Biochemist: The target is pantoate--beta-alanine ligase (AMP-forming) from Gammaproteobacteria, possibly just one domain of it.

Target sequence: MNNRTAEQRKIAPGLYKVLSSIADKLQAGERDLDEIIAIAGQELNEKGFRADDIQIRDADTLLEVSENSKRAVILVAAWLGDARLIDNKMVELA

Starting nanobody: EVQLVESGGGVVQPGGSLRLSCAASGFTISDLILYWYRQAAGIERELIASITSYGSTDYVDSVKGRFTISRDNSENTMYLQMNSLRAEDTGLYYCATADTGRSRFVPVWGQGTLVTVSS

The predicted pose of the binder on its target:
């Protein structure tokens, strides 16, 4: 019996909340991406995940964010036990 | 060869529906985040929908409630169900992939499928 999808749905709000926290910081004008990512990693750990990868990319190109980027997508991968979970969130940049 | 191929575009009346497909070859989509973009004449390509490997979706406001992104990993294919189509939905529709940043995977883009909404 495959319980992975059901378990992922139960914990998806936790990942989404961390994505929203990153989005709020970007919308507030914060641009120290390394610091934002480090804080998000700590938030994931506090919620019972082990952060695997957190990236902020240009939503229009899927490449690195630049000064000309208008929107970003936030990509998060994290472990909960043996399950690797991935989520994203889009945000407008100021 | 790595490629994405969109299909299902066509001419439809306002209020109509279309289902777009995005078939991947040369790689497996199971662990990737998938995106739909559209490009109307004279403007830059815009992201309209995304879906994660476990089915979490996001949409821009202009399509929310009308469009549904989905994926079928066993067919290596993503879909976009477009309902209640409007003239402003006319454009070239692209699918794209990205990884989570653990590899140097360069994003893959399709060549697009044309959707025309006209009376």
């Amino acid at each position: 019996m495959n319980n992975r999808t059901a378990e992922q749905r139960k914990i998806a709000p936790g990942l989404y909340k961390v994505l929203s926290s990153i989005a709020d910081k970007l919308q507030a004008g914060e641009r120290d991406l390394d610091e934002i990512i480090a804080i998000a990693g700590q938030e994931l750990n506090e919620k019972g995940f082990r952060a695997d990868d957190i990236q902020i990319r240009d939503a229009d190109t899927l490449l690195e964010v630049s000064e000309n980027s208008k929107r970003a997508v936030i990509l998060v991968a994290a472990w909960l036990g043996d399950a690797r979970l991935i989520d994203n969130k889009m945000v407008e940049l100021a | 060869e790595v490629q994405l191929v969109e299909s299902g575009g066509g001419v439809v009346q306002p209020g109509g529906s279309l289902r777009l497909s995005c078939a991947a070859s040369g790689f497996t989509i199971s662990d990737l985040i998938l995106y739909w973009y559209r490009q109307a004449a004279g403007i830059e390509r815009e992201l309209i929908a995304s879906i994660t490997s476990y089915g979490s979706t996001d949409y821009v406001d202009s399509v929310k409630g009308r469009f549904t992104i989905s994926r079928d990993n066993s067919e290596n294919t993503m879909y976009l169900q477009m309902n209640s189509l409007r003239a402003e939905d006319t454009g070239l529709y692209y699918c794209a992939t990205a990884d989570t940043g653990r590899s140097r995977f360069v994003p893959v883009w399709g060549q697009g499928t044309l959707v025309t909404v006209s009376s």

Structural biologist: Every structure and binding effect here is a computer prediction, not a measurement.

Biochemist: Numbering each chain sequentially, what happens when the binder's CDR3 takes Thr97 to Ser and Thr100 to Ser?

Structural biologist: Thr97 grazes target Leu62, and Thr100 skims a target strand surface including Leu75, Ala77 and Ile86. The predicted effect is neutral. Neither serine holds a contact, and although the pose shifts, the starting design remains our template, the best design so far.

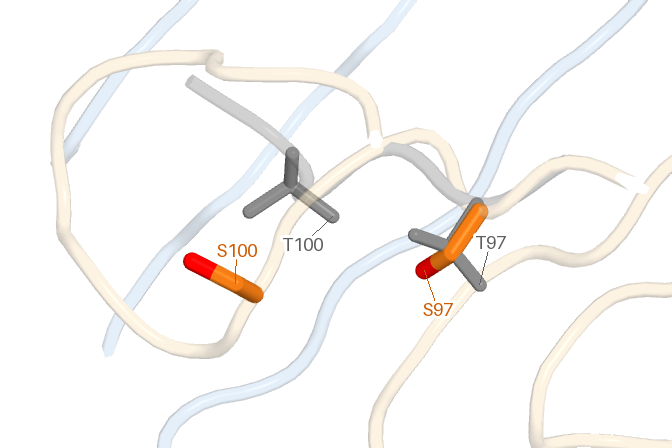
Thr97 to Ser and Thr100 to Ser, old binder overlaid on the new pose, with old side chains gray, new ones orange and no target residues (otherwise blue) in range. Throughout, dashed lines are the polar contacts of just the one model drawn; a bond that most other predictions lack is treated as absent in the text.

Biochemist: What about Asp31 to Phe in CDR1 with Ala96 to Trp in CDR3?

Structural biologist: The originals brush target Ile86 and Leu62, respectively. The predicted effect is negative. No reliable pose emerges, so contacts cannot explain it.

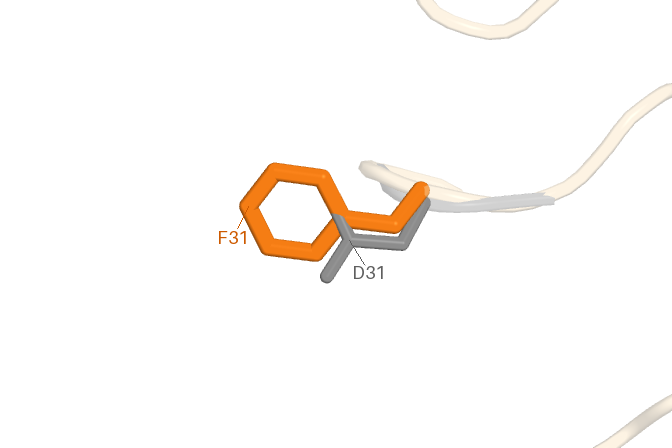
Asp31 to Phe, overlaid on the earlier pose, with no target residue near enough to draw.

Biochemist: And Ile33 to Asn in CDR1 with Pro107 to Val in CDR3?

Structural biologist: Ile33 rests against target Ile86 and Asn88, Pro107 against target Leu62 and Leu63. This pair has a negative predicted effect and cannot be placed confidently. Losing hydrophobic Ile33 may matter, but neither replacement is isolated.

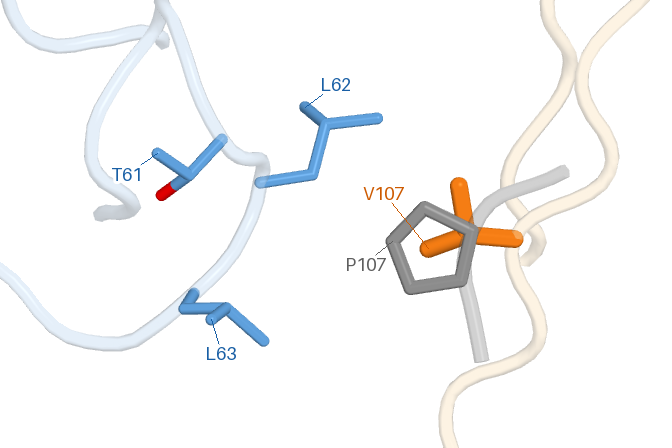
Pro107 to Val beside target Thr61, Leu62 and Leu63.

Biochemist: How does Tyr54 to Phe in CDR2 fare with Thr100 to His?

Structural biologist: Tyr54 touches target Gln8, Leu85 and Ile86 and hydrogen-bonds to the Ile86 backbone, while Thr100 makes only glancing contacts. The predicted effect is neutral. Phe54 lacks that bond but lies against target Arg84 and Leu85, perhaps compensating. His100 finds no steady partner.

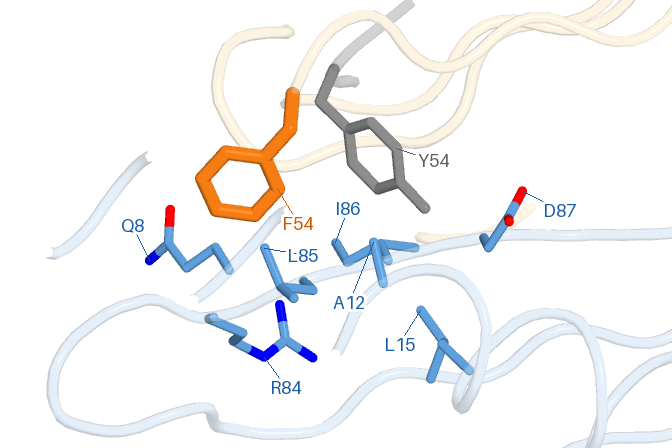
Tyr54 to Phe with target Gln8, Arg84, Leu85 and Ile86.

Biochemist: What of Thr100 to Phe and Arg102 to Gly, both in CDR3?

Structural biologist: Thr100 skims the target's strands, and Arg102 just reaches target Asp53. Again the prediction is neutral. Phe100 covers target Asp53, Gln55, Leu75, Val76, Ala77 and Ile86, while Gly102 holds nothing. The contacts do not explain why this extra packing brings no gain.

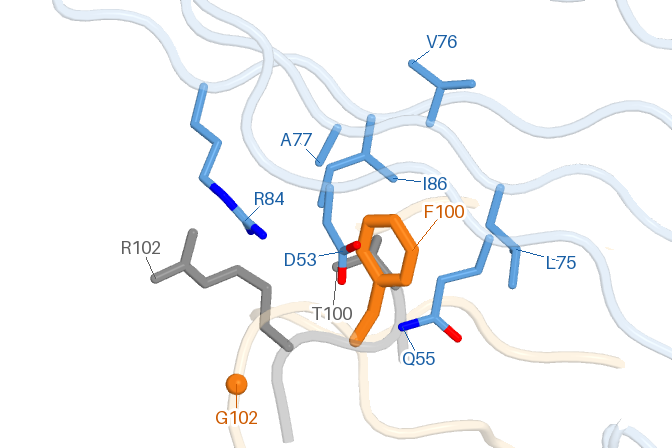
Thr100 to Phe and Arg102 to Gly with target Asp53, Leu75, Ala77 and Ile86.

Biochemist: Suppose the variant has Tyr54 to His, Thr100 to Leu and Gly101 to Leu?

Structural biologist: Tyr54 bonds to the target's Ile86 backbone, and the other two graze its Asp53 and Gln55 region. Their combined predicted effect is neutral. His54 bonds to the target's Arg84 backbone instead, Leu100 meets target Leu75 and Ile86, and Leu101 meets Arg84. This may simply exchange comparable interactions.

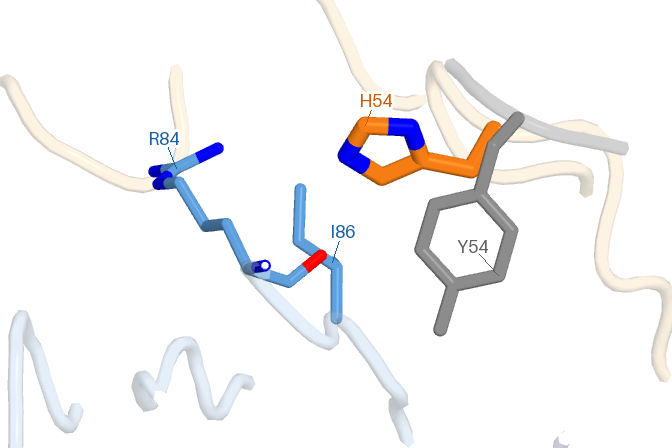
Tyr54 to His near target Arg84 and Ile86, with the old binder overlaid on the new pose.

Biochemist: And Ser53 to Asn alone, in CDR2?

Structural biologist: Ser53 scarcely reaches target Ile86. The replacement is predicted to be neutral. Asn53 settles against Ile86, apparently adding too little to matter.

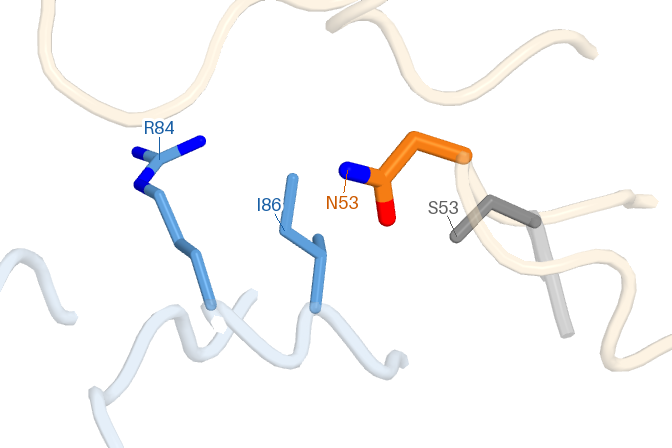
Ser53 to Asn beside target Arg84 and Ile86.

Biochemist: What comes of Asp58 to Tyr in CDR2, with Thr100 to Ile and Phe105 to Trp in CDR3?

Structural biologist: Asp58 and Phe105 have no stable contacts, and Thr100 only faint ones. The predicted effect is positive, and this variant becomes the template. Tyr58 lies on target Met90 and Trp105 on target Arg57. Ile100 covers the target's Leu75, Ala77 and Ile86 patch, its backbone bonding to Arg84. Burying more nonpolar surface probably helps, though no single replacement can take the credit.

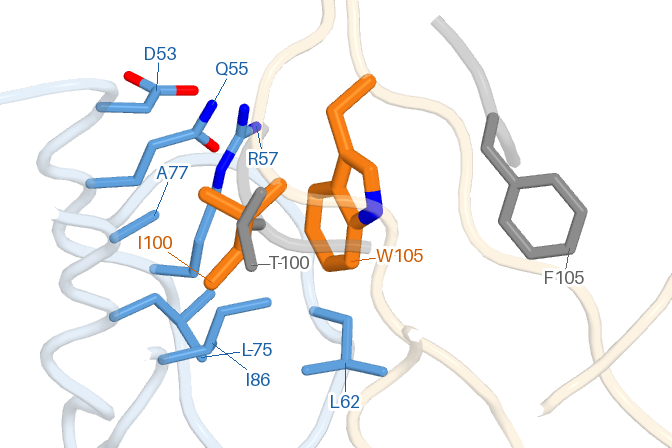
Thr100 to Ile and Phe105 to Trp with target Arg57, Leu75, Ala77 and Ile86.

Biochemist: How about Ile29 to Leu in CDR1 with Tyr54 to Arg?

Structural biologist: Ile29 has no lasting contact, while Tyr54 sits on target Leu85 and Ile86, bonding to the latter's backbone. Here the predicted effect is negative. Without a trustworthy pose, lost aromatic packing is only a guess at the cause.

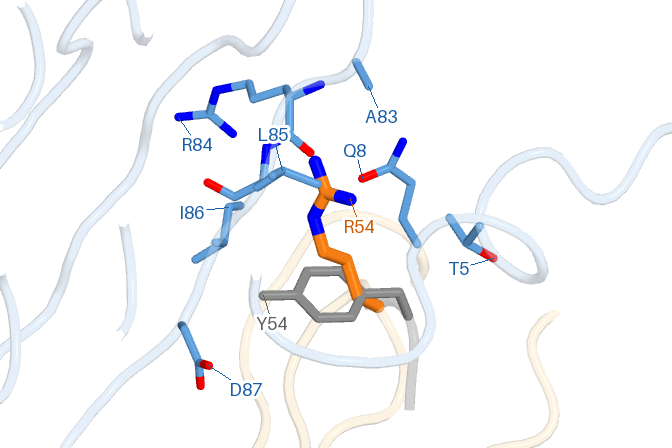
Tyr54 to Arg, overlaid on the earlier pose, near target Leu85, Ile86 and Asp87.

Biochemist: And Tyr35 to Phe in CDR1 with Pro107 to Val?

Structural biologist: Both originals touch target Leu62, and Tyr35 hydrogen-bonds to target Asn88. The prediction is positive, so both replacements join the template. Each keeps the Leu62 contact, Phe35 adds target Met90, and binder Ile33 reaches target Leu75. Shedding the hydroxyl may suit these greasy surroundings, although Val107 could contribute.

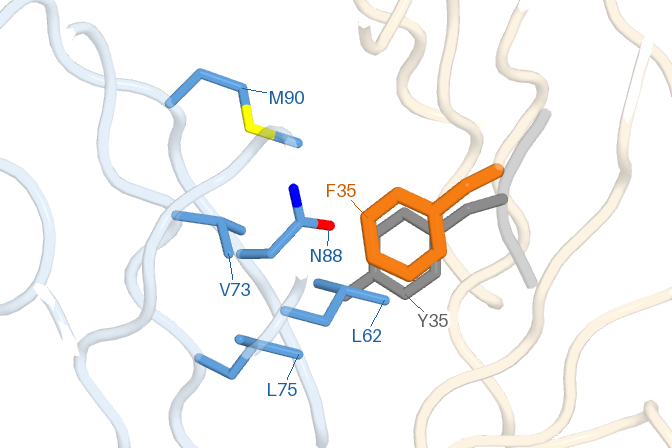
Tyr35 to Phe among target Leu62, Val73, Leu75, Asn88 and Met90.

Biochemist: What does Thr52 to Leu in CDR2 do alongside Arg102 to Asn?

Structural biologist: Binder Thr52 brushes target Asp87 and Asn88, and Arg102 bonds through its backbone to target Asp52. The predicted effect is neutral. Leu52 packs against Asp87 and Asn88, but binder Ile33 loses Asn88, possibly cancelling the gain. Asn102 retains a backbone bond, which needs no arginine side chain.

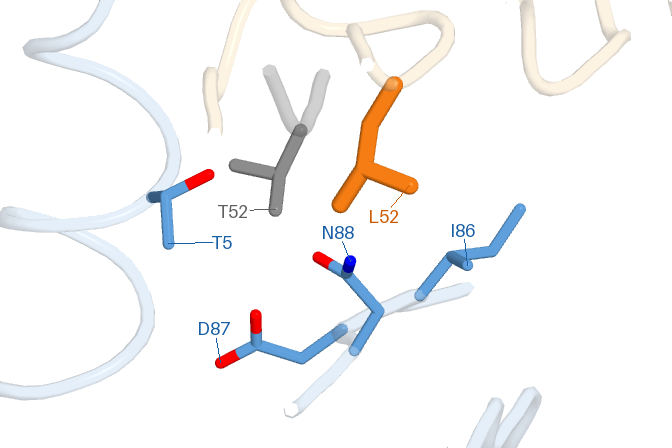
Thr52 to Leu with target Thr5, Ile86, Asp87 and Asn88.

Biochemist: What about Phe35 to Tyr with Tyr58 to Val?

Structural biologist: Both rings contact target Met90, and Phe35 also meets target Leu62. The predicted effect is strongly negative. Tyr35 regains its bond to target Asn88 but loses that packing, and the shorter Val58 hardly reaches Met90. The hydrogen bond seems a poor substitute for the combined nonpolar contact.

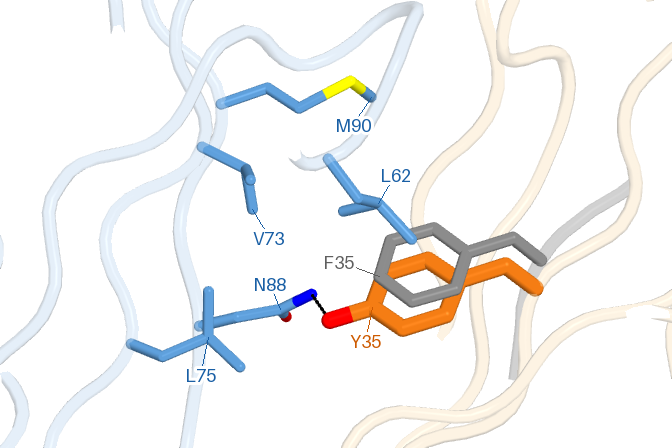
Phe35 to Tyr with target Leu62, Asn88 and Met90.

Biochemist: And Ala98 to Leu alone, in CDR3?

Structural biologist: Ala98 only grazes target Leu75. A large positive effect is predicted, and Leu98 enters the template. It reaches target Arg57, Leu62 and Leu75, probably filling space that a methyl group leaves empty. The pose also shifts, bringing binder Ile33 onto target Val73 and Met90, so part of the benefit may be indirect.

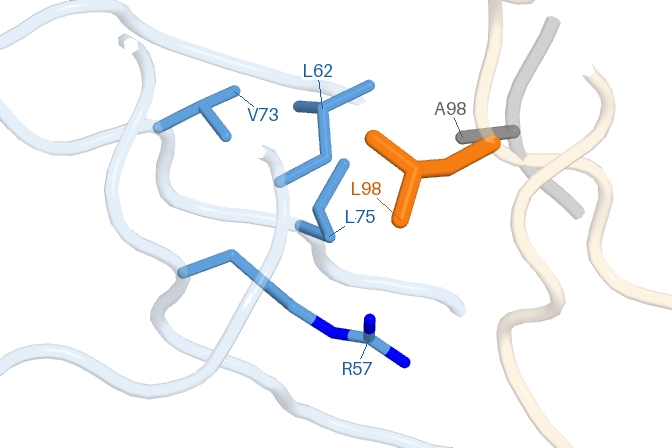
Ala98 to Leu among target Arg57, Leu62, Val73 and Leu75.

Biochemist: How do Tyr58 to Glu and Trp105 to Phe fare?

Structural biologist: Tyr58 now rests on target Arg71 and Met90, bonding to Arg71. Trp105 spans target Asp53, Gln55, Leu75, Val76, Ala77 and Ile86, bonding to the Asp53 and Leu75 backbones. The prediction is sharply negative. In a shifted pose, Glu58 forms a salt bridge with target Lys89, while Phe105 keeps some packing but no hydrogen bonds. The new charge pair apparently cannot replace what the two original side chains supply.

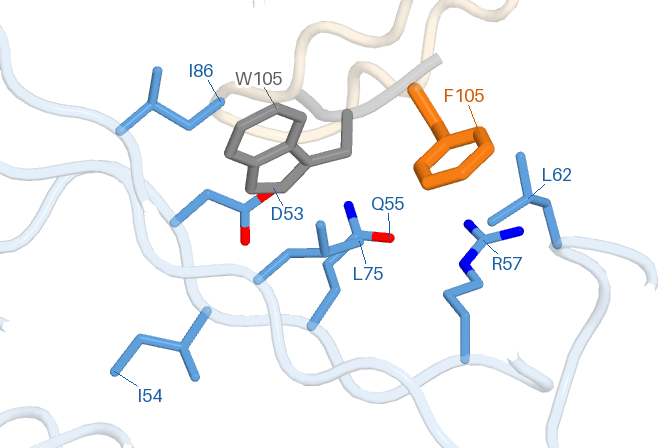
Trp105 to Phe with target Asp53, Gln55, Arg57, Leu62 and Leu75.

Biochemist: What of Ile33 to Asn with Ile100 to Leu?

Structural biologist: Ile33 contacts target Val73, Asn88 and Met90, and Ile100 contacts target Ala77, Arg84 and Ile86. This variant has a large negative predicted effect. Asn33 keeps only Asn88, while Leu100 preserves the packing but loses a backbone bond to Arg84. Both variants carrying Asn33 fare worse, suggesting that polarity is unwelcome there, though neither isolates it.

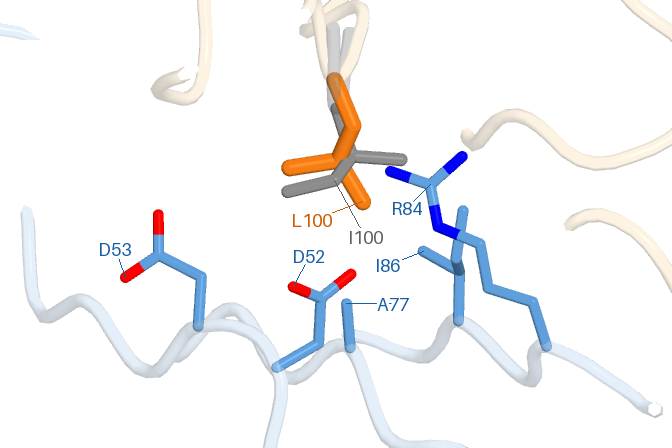
Ile100 to Leu beside target Ala77, Arg84 and Ile86.

Biochemist: And Leu32 to Glu in CDR1?

Structural biologist: Leu32 lightly brushes target Ile86 and Asn88. The predicted effect is strongly negative. Glu32 holds no contact, binder Ile100 loses target Ala77, and binder Trp105 trades its backbone-mediated bonds with target Asp53 for a side-chain one. Leucine may support the binding loops in a way a charged residue cannot.

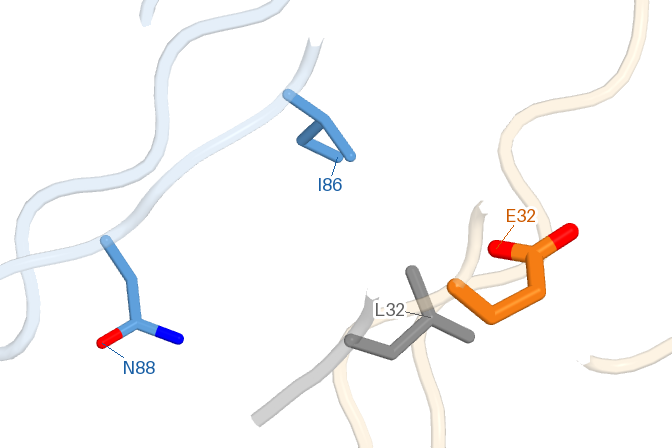
Leu32 to Glu near target Ile86 and Asn88.

Biochemist: What happens with Ser30 to Asn in CDR1 and Trp105 to Gln?

Structural biologist: Ser30 has no steady partner, whereas Trp105 lies across the target's strands. The predicted effect is heavily negative. Asn30 stays unengaged, and Gln105 bonds to target Gln55 and Arg57 but packs only against Gln55. Losing the broad indole ring is the likelier cause, consistent with the Phe105 variant.

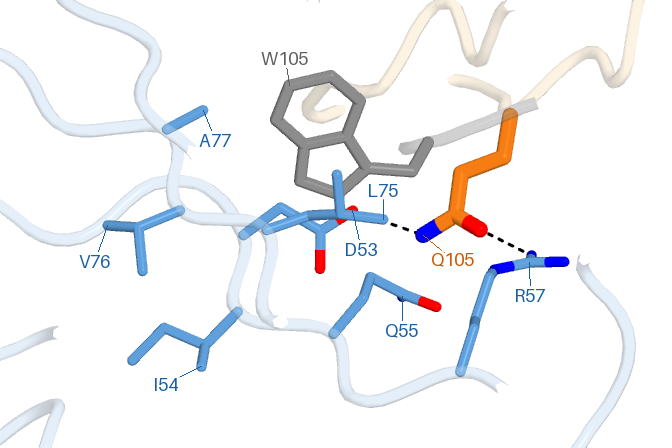
Trp105 to Gln with target Asp53, Gln55, Arg57 and Leu75.

Biochemist: And Thr52 to Asp with Ser103 to Gly, the latter in CDR3?

Structural biologist: Binder Thr52 grazes target Asn88, and Ser103 hydrogen-bonds to target Asp52. The predicted effect is positive, and both are kept. Neither new residue makes more than fleeting contact, so direct interactions do not explain it. Elsewhere, binder Tyr54 gains a bond to target Asp87 and binder Leu47 meets target Ala59, while other contacts disappear, suggesting the loops resettle.

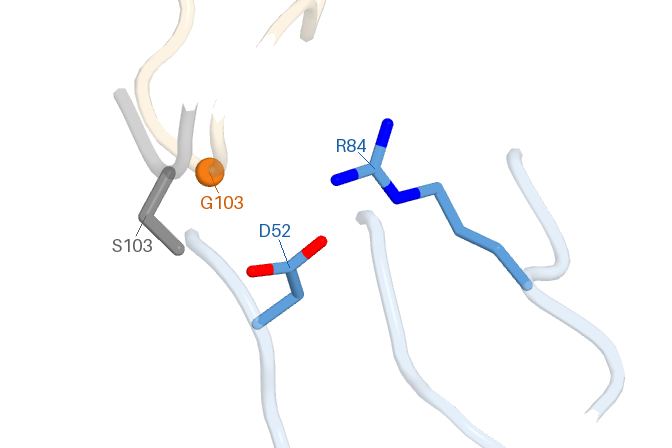
Ser103 to Gly near target Asp52 and Arg84.

Biochemist: Which design comes out best overall?

Structural biologist: That variant, which is predicted to bind far better than the start, with a confidently modelled interface. It carries Tyr35 to Phe, Thr52 to Asp, Asp58 to Tyr, Ala98 to Leu, Thr100 to Ile, Ser103 to Gly, Phe105 to Trp and Pro107 to Val.

Final sequence: EVQLVESGGGVVQPGGSLRLSCAASGFTISDLILFWYRQAAGIERELIASIDSYGSTYYVDSVKGRFTISRDNSENTMYLQMNSLRAEDTGLYYCATLDIGRGRWVVVWGQGTLVTVSS

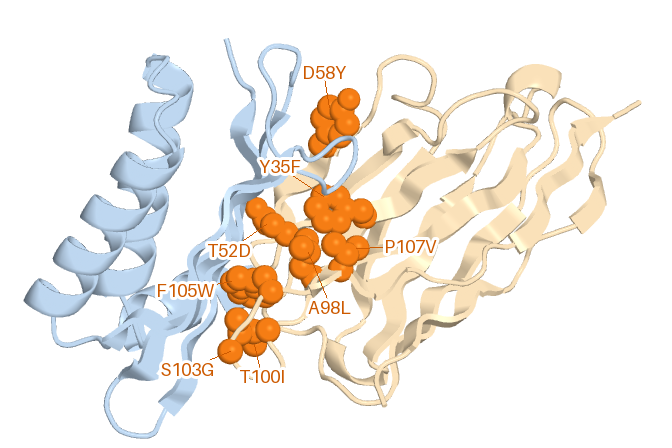
The whole final complex, target pale blue and binder pale orange, with side chains that differ from the start as orange spheres.

Biochemist: So what does this target want from a binder?

Structural biologist: The predictions favor nonpolar coverage of its strands and its Leu62 loop. In the binder's CDR3, that means leucine at 98 against target Arg57 and Leu75, the only gain traced to a single replacement. It also means an aliphatic residue such as isoleucine at 100 over target Ala77 and Ile86, and tryptophan at 105, combining broad packing with hydrogen bonds to the target's backbone.

Elsewhere they favor hydrophobic Ile33 and aromatic Phe35 and Tyr58 in the binder, around target Val73 and Met90. Binder Tyr37, Val107 and Trp109 surround target Leu62. Polar links complete the modelled interface, from binder Asp31 to target Arg4 and from binder Tyr54 to target Asp87.

They disfavor glutamate at binder position 32, despite its slight contact. With less certainty, because these replacements come in pairs, they also disfavor asparagine at 33, arginine at 54, and smaller side chains at 58 or 105, even ones that offer a new hydrogen bond or salt bridge.